# An antibody Fv against C3MJB8: substitutions at the interface

The binder, an antibody Fv, covers a surface of helices, strands and connecting loops on its target, the protein with UniProt accession C3MJB8. All structures and changes in binding described here are computed predictions rather than measurements.

Target sequence: MRIKNKIKKRIIELIELAYITARKGDLELAREYIKLAEMYSRKGRIKIPLKYKRMFCRKCYTPLITGVTERRRIRSKILIRTCLICNWQRRYVLSRNKGSNKEN

Starting Fv: VH: EVQLLESGGDLVQPGGSLRLSCAASGFTFSDYAMSWVRQAPGKGLEWVSWISGYGYSTDYADSVKGRFTISRDNSQNTLYLQMNSLRVEDTAVYICAREDYDFWSGYYYFDHWGQGTLVTVSS VL: DIQMTQSPSSLSASVGDRVTITCRASQSISSYLAWFQQKPGKAPKSLIYAASSRQSKVPTQFSGSGSGTDFTLTISSLQPEDFATYYCQQSYSTPLTFGGGTKVEIK

Structure prediction before any mutation:
């Protein structure tokens, strides 16, 4: 297995670990895992898959857990996600088919 | 079409071991987290174990922790449950379930289930 | 662990009746609640996720409501094919837990 594949595996592991850690309430440790994943991505020049990029706040690096660390509102085919920690918002125009993880 | 087919259920003695398989087809297997859920004869559903799409994260019900191991081989589109130190109370139909994510709502949910495979643990 | 209390455990109803099944969580689970249908000898079938979102191809007589601790599955007009056992399930935290089930019998 090539070095780049091992680094990509580590990035995904860290983001998944961050989400679980945040669900258990340790947001500070969860943010450190995300920051480390971002560092591996930057230094290795390895793109984080879109699915995982959308799992955390891009401003404060808090994992986004619906109804806990983020609020979602849908208005006229636009999804607005608000980080409840830092109030950063991101808007999405949604047209994907239901029941699919095609973004990976 | 999405298909999940369990196999490997058998009659085993207490203390024995068994490995279950769930063959997946009709979707990109590595995109989906998976669970094992069991149902004792005439009883309700009980969650057993969960594994992430790439297999880096796992979780277990307390009743099986340390005895059961969930794993997956994404190159073979197959989910596994290794069951060791089996007990009579592990007797159940074991069902694999696929977890999907609705980005629109932000919630994870089981969207497809297999038919199950029967494990019987008795002397 | 989050315990899910489902009621009633069974009921009998006629075709066309409105049926209501309730599910109570031992702590708040926000909207992390799903409903499943299971017919004898068959795999479970997913009906509702996120408390109120109907899965694709699920008939419109099925609807879900609630948030927090109290949730309801409603079958607005019971059909002959709706004879089954219904389960709620929380996905707020592991271990994932199911309600005890509600057996719906059509007379």
């Amino acid at each position: 297995m090539r070095i780049k594949n091992k680094i990509k595996k580590r990035i995904i592991e860290l983001i998944e670990l961050a989400y679980i850690t945040a669900r258990k309430g340790d947001l500070e440790l969860a943010r450190e895992y995300i920051k480390l994943a971002e560092m591996y991505s930057r230094k290795g020049r390895i793109k984080i898959p879109l699915k995982y990029k959308r799992m955390f706040c891009r401003k404060c690096y808090t994992p986004l857990i619906t109804g806990v660390t983020e609020r979602r509102r849908i208005r006229s085919k636009i999804l607005i996600r608000t980080c409840l920690i830092c109030n950063w918002q991101r808007r999405y125009v949604l047209s994907r088919n239901k029941g699919s993880n095609k973004e990976n | 079409e999405v298909q999940l087919l369990e196999s490997g259920g058998d009659l085993v003695q207490p203390g024995g071991s068994l490995r279950l398989s769930c063959a997946a087809s009709g979707f990109t297997f590595s995109d989906y987290a998976m669970s094992w859920v069991r149902q004792a004869p005439g009883k309700g559903l009980e969650w057993v174990s969960w594994i992430s799409g790439y297999g880096y994260s796992t979780d277990y019900a307390d009743s099986v922790k340390g005895r059961f191991t969930i794993s997956r081989d994404n190159s073979q589109n197959t989910l596994y449950l290794q069951m060791n130190s089996l007990r009579v109370e592990d007797t159940a139909v074991y069902i694999c379930a696929r977890e999907d994510y609705d980005f629109w709502s932000g919630y994870y949910y089981f969207d497809h289930w297999g038919q199950g495979t029967l494990v019987t643990v008795s002397s | 662990d989050i315990q899910m209390t489902q009621s009633p455990s069974s009921l009998s109803a006629s075709v066309g009746d409105r049926v209501t099944i309730t599910c109570r969580a031992s702590q708040s689970i926000s909207s992390y609640l799903a409903w499943f249908q299971q017919k004898p000898g068959k795999a479970p079938k997913s009906l509702i996720y996120a408390a109120s979102s109907r899965q694709s191809k699920v008939p419109t007589q099925f609807s879900g409501s609630g948030s927090g601790t109290d949730f309801t599955l409603t079958i607005s007009s019971l059909q002959p094919e709706d004879f089954a056992t219904y389960y709620c399930q929380q996905s707020y935290s592991t271990p994932l837990t199911f309600g005890g089930g509600t057996k719906v019998e059509i007379k």

H: and L: mark the binder's heavy and light chains, and unprefixed residues belong to the target. Numbering is sequential along each chain.

In the starting model, H:Tyr54 and H:Tyr56 lie against the helix bearing Ile12, while H:Phe103 and H:Trp104 reach the strands. Each trial is compared with the reference, the best design so far.

## The helix face around Glu16

Trial 1, H:Y54S + H:D102E, is predicted to improve binding. H:Tyr54 rests against Ile12 and Tyr52, whereas H:Ser54 hydrogen-bonds to Glu16. Neither acid at H:102 makes a steady contact, and H:Phe103 loses its packing against Arg81. A small hydroxyl side chain may suit the nearby carboxylate better than a bulky ring, although the substitutions are not tested separately. Both enter the reference.

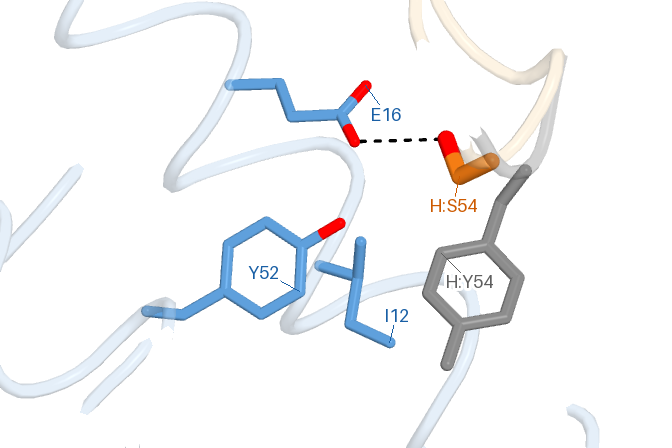
H:Y54S with the old side chain in gray, the new one in orange, and target residues Ile12, Glu16 and Tyr52 in blue. These views use one predicted model apiece and draw its polar contacts as dashes; the text counts only contacts that most of the models share.

In trial 2, H:S54Y + H:D111E, the modelled interaction gets much weaker. The restored ring meets Ile12, but the hydrogen bonds from H:Ser54 and H:Ser57 to Glu16 disappear, as does the salt bridge between H:Asp100 and Lys102. This supports a preference for serine at H:54, though H:111, which has no steady contact in either form, could contribute indirectly.

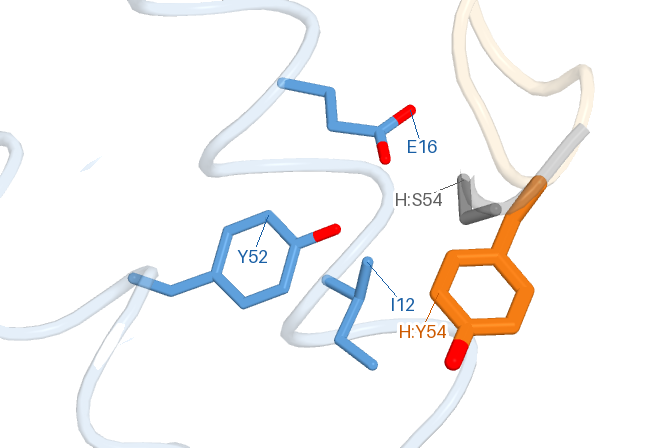
H:S54Y beside Ile12, Glu16 and Tyr52.

## The third heavy-chain loop and its surroundings

Trial 3, H:E102D + H:Y108F, leaves predicted binding about the same. H:Tyr108 lies against Tyr19 and Arg23, while phenylalanine keeps only Tyr19, and H:Asp102 just grazes Lys102. The hydroxyl at H:108 therefore seems to add little. The reference is unchanged.

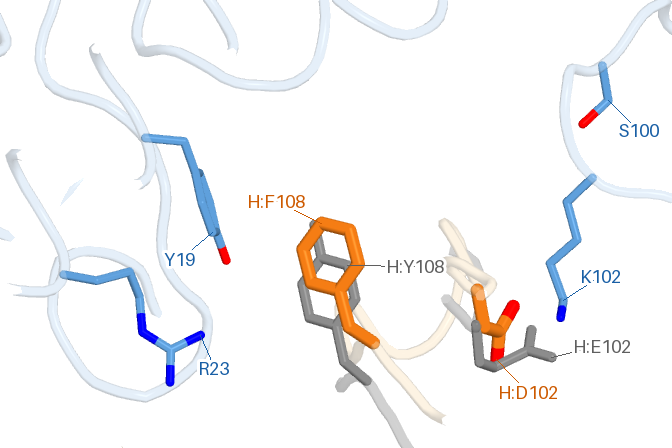
H:E102D + H:Y108F with Tyr19, Arg23, Ser100 and Lys102.

With H:E102D + H:Y107F in trial 4, the modelled interaction gets stronger. Either ring at H:107 sits against Thr66, and H:102 has no lasting contact, so the contacts do not explain the gain. Since H:E102D also appears in the neutral trial 3, phenylalanine is the likelier contributor, perhaps because it has no hydroxyl to desolvate. Both substitutions are carried forward, returning H:102 to its starting aspartate.

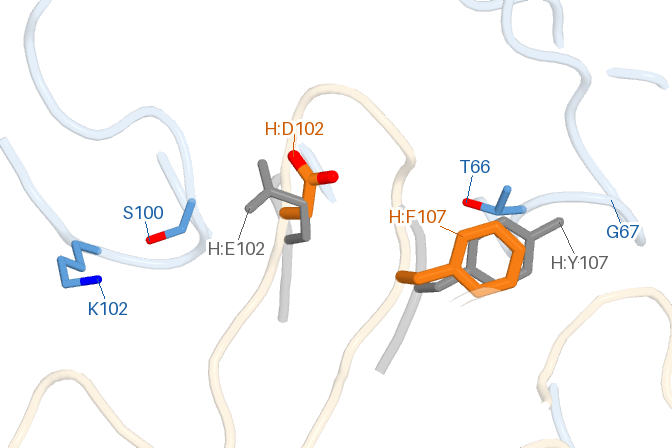
H:E102D + H:Y107F with Thr66, Gly67, Ser100 and Lys102.

Trial 5, H:E99G + H:F107Y, is predicted to impair binding slightly. H:99 has no steady contact before or after, and H:107 stays on Thr66. The binder shifts, bringing L:Tyr32 onto Arg23 and taking H:Tyr108 off Tyr19. Glycine may loosen the base of the loop, but its effect cannot be separated from that of the tyrosine.

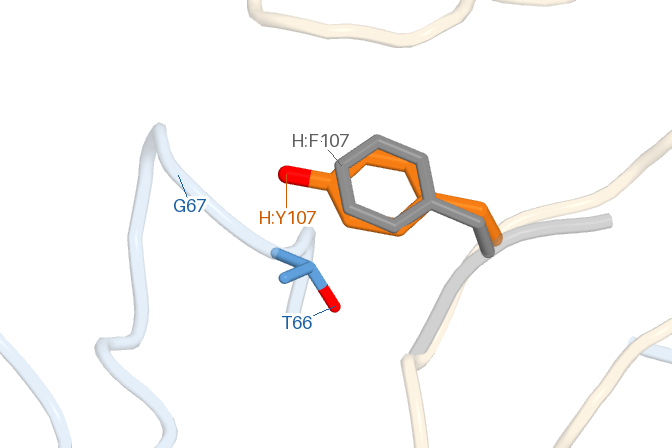
H:F107Y beside Thr66 and Gly67.

In trial 6, H:A33R + H:F107Y, the modelled interaction probably gets weaker. Like the alanine it replaces, H:Arg33 finds no stable partner on the target, and the ring at H:107 remains on Thr66. The Fv repositions, with H:Tyr56 leaving Lys9 and Ile12 and H:Ser57 releasing Glu16. A long, charged side chain may be hard to accommodate at H:33.

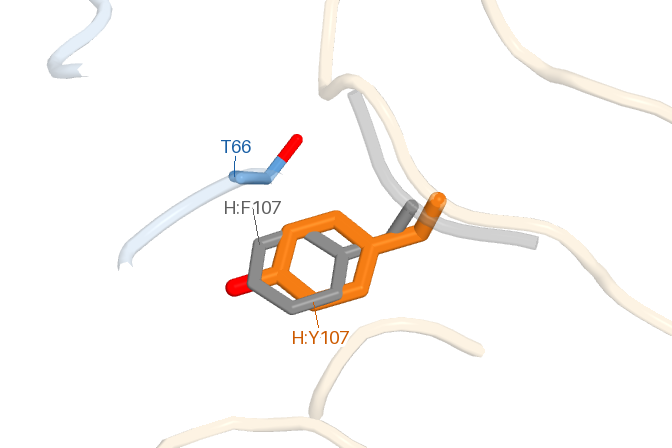
H:F107Y and Thr66 in trial 6.

Trial 7, H:A33Q + H:F107Y, is predicted to impair binding, though with some doubt. Glutamine also fails to engage the target steadily. Packing on Thr66 persists and the third heavy-chain loop gains contacts with Asn101, but H:Tyr108 loses Tyr19. Neither larger residue at H:33 shows a benefit, although their shared H:F107Y could account for both results.

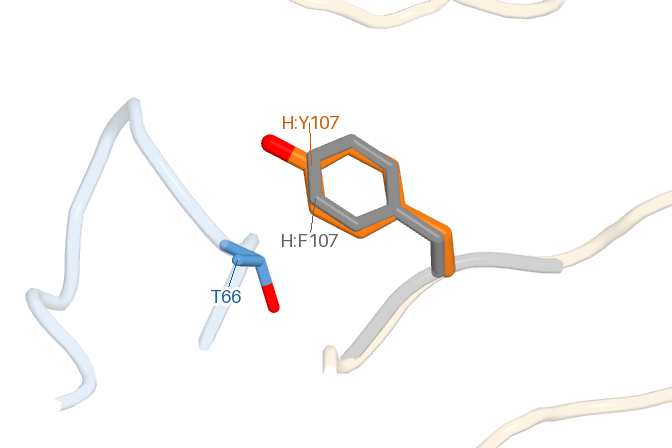
H:F107Y and Thr66 in trial 7.

Trial 8, H:F107Y + L:S28G, leaves the modelled interaction essentially unchanged. L:28 makes no steady contact in either form, and H:107 keeps Thr66. As the binder shifts, H:Asp102 forms a salt bridge with Lys98 and H:Tyr108 leaves Tyr19. Any cost of tyrosine at H:107 thus appears modest or open to compensation. The trial 4 design remains the reference.

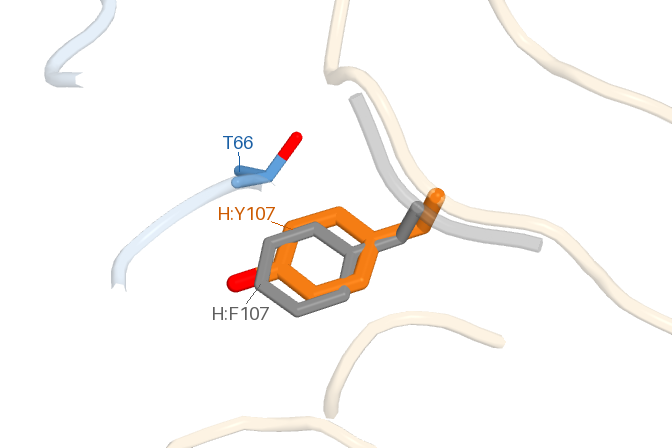
H:F107Y and Thr66 in trial 8.

## Arg23, Lys24 and the surrounding binder loops

Trial 9, H:D59E, is predicted to improve binding. H:Asp59 has no steady partner, whereas H:Glu59 forms a salt bridge with Lys24. The extra methylene plausibly brings the carboxylate within easier reach of the lysine. Nearby, H:Ser52 and the H:Ser54 backbone gain contacts with Glu16 as H:Ser57 releases it, and H:Tyr56 leaves Lys9 and Ile12. The gain belongs to this single substitution, though it may act partly through that rearrangement. This design becomes the reference.

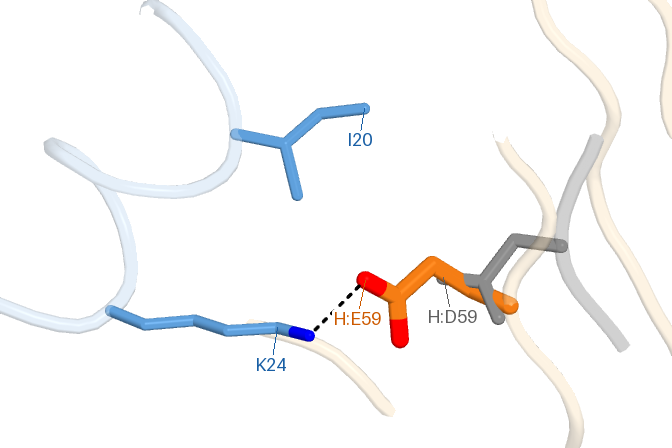
H:D59E beside Ile20 and Lys24.

In trial 10, H:E59D + H:F107Y + L:S93N, the modelled interaction gets weaker. L:Ser93 only brushes Arg23, while asparagine lies against it and hydrogen-bonds to its backbone. However, H:Asp59 scarcely reaches Lys24, and H:Trp50 loses Ile20. H:107 stays on Thr66. The new light-chain contacts apparently do not make up for the heavy-chain reversions.

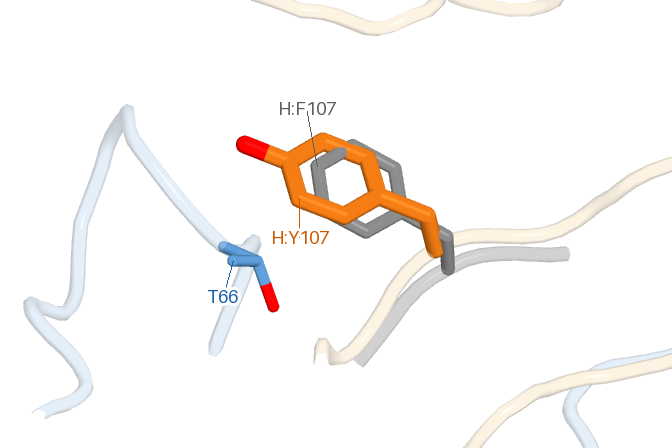
H:F107Y and Thr66 in trial 10.

Trial 11, H:E59D + H:D100F + H:F107Y, is predicted to impair binding. H:Phe100 settles against Ser100 and Asn101 near the target's C-terminus, where the aspartate has no steady contact. Thr66 remains covered, but the binder shifts, the Lys24 salt bridge fades to a marginal contact, and H:Trp50 leaves Ile20. Packing gained on the tail may be worth less than what is lost on the helix.

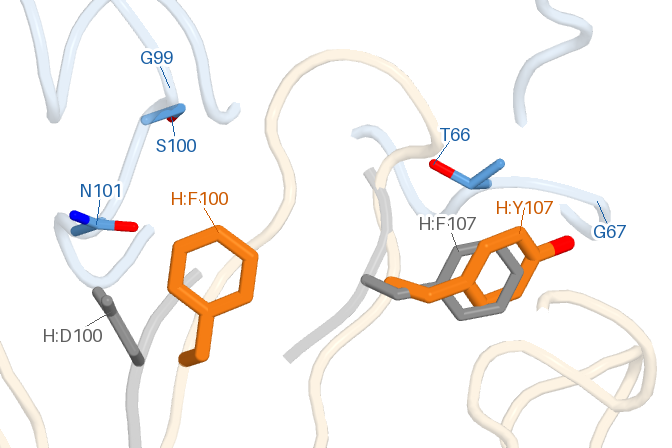
H:D100F + H:F107Y with Thr66, Gly67, Gly99, Ser100 and Asn101.

With H:Y32H + H:E59D + H:F107Y in trial 12, the modelled interaction gets weaker. Neither ring at H:32 holds a steady contact, H:Asp59 retains the salt bridge with Lys24, and H:107 still meets Thr66. The contacts leave the loss unexplained, but show that aspartate can sometimes reach the lysine.

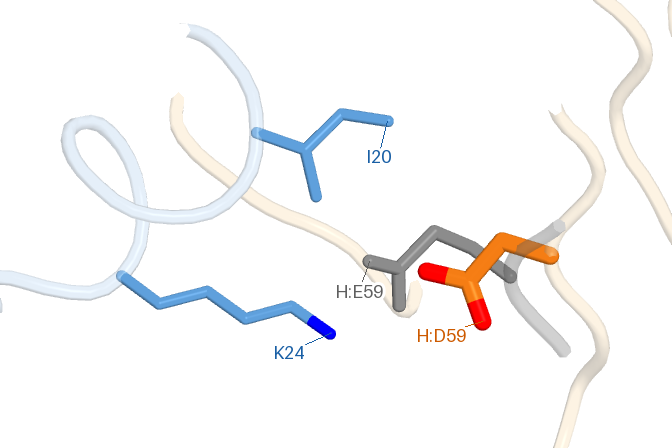
H:E59D with Ile20 and Lys24 in trial 12.

Trial 13, H:E59D + H:E99D + H:F107Y, is predicted to impair binding. Neither acid at H:99 engages the target steadily, and H:107 keeps Thr66. The Fv moves, H:Asp59 loses Lys24, H:Trp50 loses Ile20, and the contacts around Glu16 return toward their earlier arrangement. The reversions may suffice to explain this, leaving the effect of H:E99D unresolved.

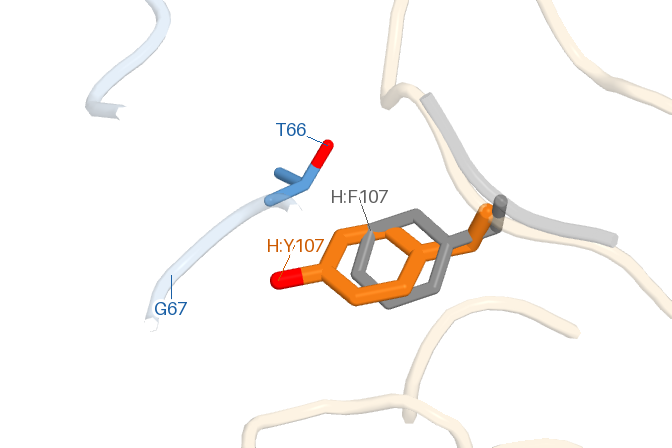
H:F107Y with Thr66 and Gly67 in trial 13.

In trial 14, H:E59D + H:F107Y + L:S91G, the modelled interaction gets weaker. L:91 hydrogen-bonds to Arg23 through its backbone, which glycine preserves, and the Lys24 salt bridge and Thr66 packing also survive. Elsewhere, Glu16 loses the packing of H:Ser52 and the backbone bond from H:Ser54, and H:Asp31 releases Lys51. As in trial 12, a salt bridge to Lys24 does not by itself appear sufficient.

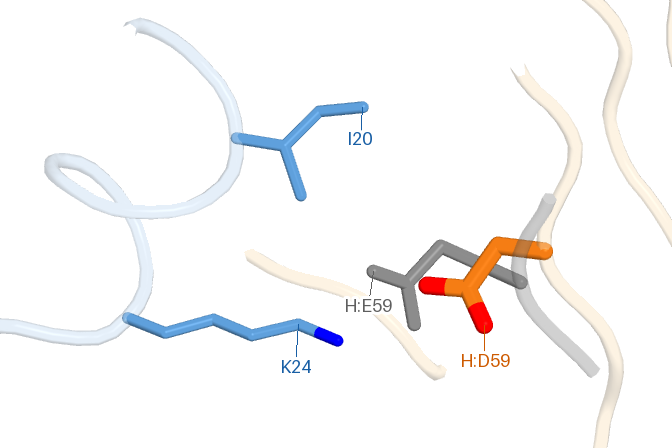
H:E59D with Ile20 and Lys24 in trial 14.

## The whole interface

The best design overall comes from trial 9 and differs from the start by H:Y54S + H:D59E + H:Y107F. Its modelled interaction is much stronger than that of the starting Fv, and its interface is predicted with confidence.

Final Fv: VH: EVQLLESGGDLVQPGGSLRLSCAASGFTFSDYAMSWVRQAPGKGLEWVSWISGSGYSTEYADSVKGRFTISRDNSQNTLYLQMNSLRVEDTAVYICAREDYDFWSGFYYFDHWGQGTLVTVSS VL: DIQMTQSPSSLSASVGDRVTITCRASQSISSYLAWFQQKPGKAPKSLIYAASSRQSKVPTQFSGSGSGTDFTLTISSLQPEDFATYYCQQSYSTPLTFGGGTKVEIK

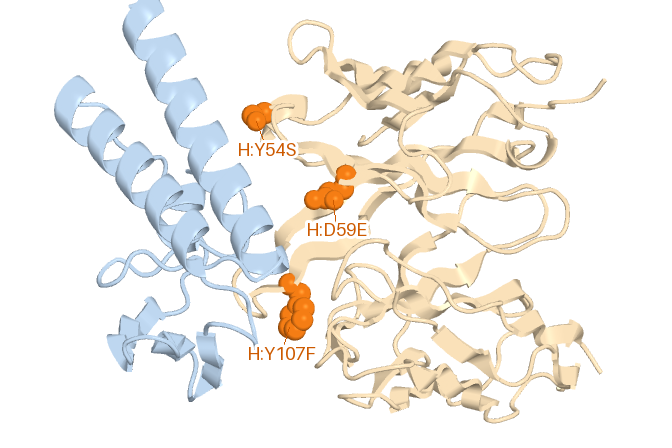
The final complex, with the target in pale blue, the binder in pale orange, and the side chains of H:Y54S + H:D59E + H:Y107F as orange spheres.

Along the target's first helix, the predictions favor a small hydrogen-bonding residue at H:54, joining H:Ser52 at Glu16, and glutamate at H:59 facing Lys24. Only the latter is tested alone, and aspartate there reaches the lysine inconsistently. They also favor aromatic rings at H:107 against Thr66, probably phenylalanine, and at H:108 against Tyr19, where tyrosine and phenylalanine appear comparable.

Other aromatic residues carry much of the modelled interface but are never varied. H:Trp50 covers Ile20, H:Tyr56 meets Arg10 and Glu13, and H:Tyr101 hydrogen-bonds to Arg72. H:Phe103 lies among Arg54, Leu79, Arg81 and Tyr92, with H:Trp104 against Leu79, Val93 and Leu94. The light chain adds hydrogen bonds from L:Tyr32 to the Thr66 backbone and from the backbones of L:Ser91 and L:Tyr92 to Arg23.

The predictions argue against tyrosine at H:54 and the shorter acid at H:59. More tentatively, since these come only alongside other substitutions, they offer no support for enlarging H:33, placing glycine at H:99, or gaining contacts on the target's tail at the expense of the helix.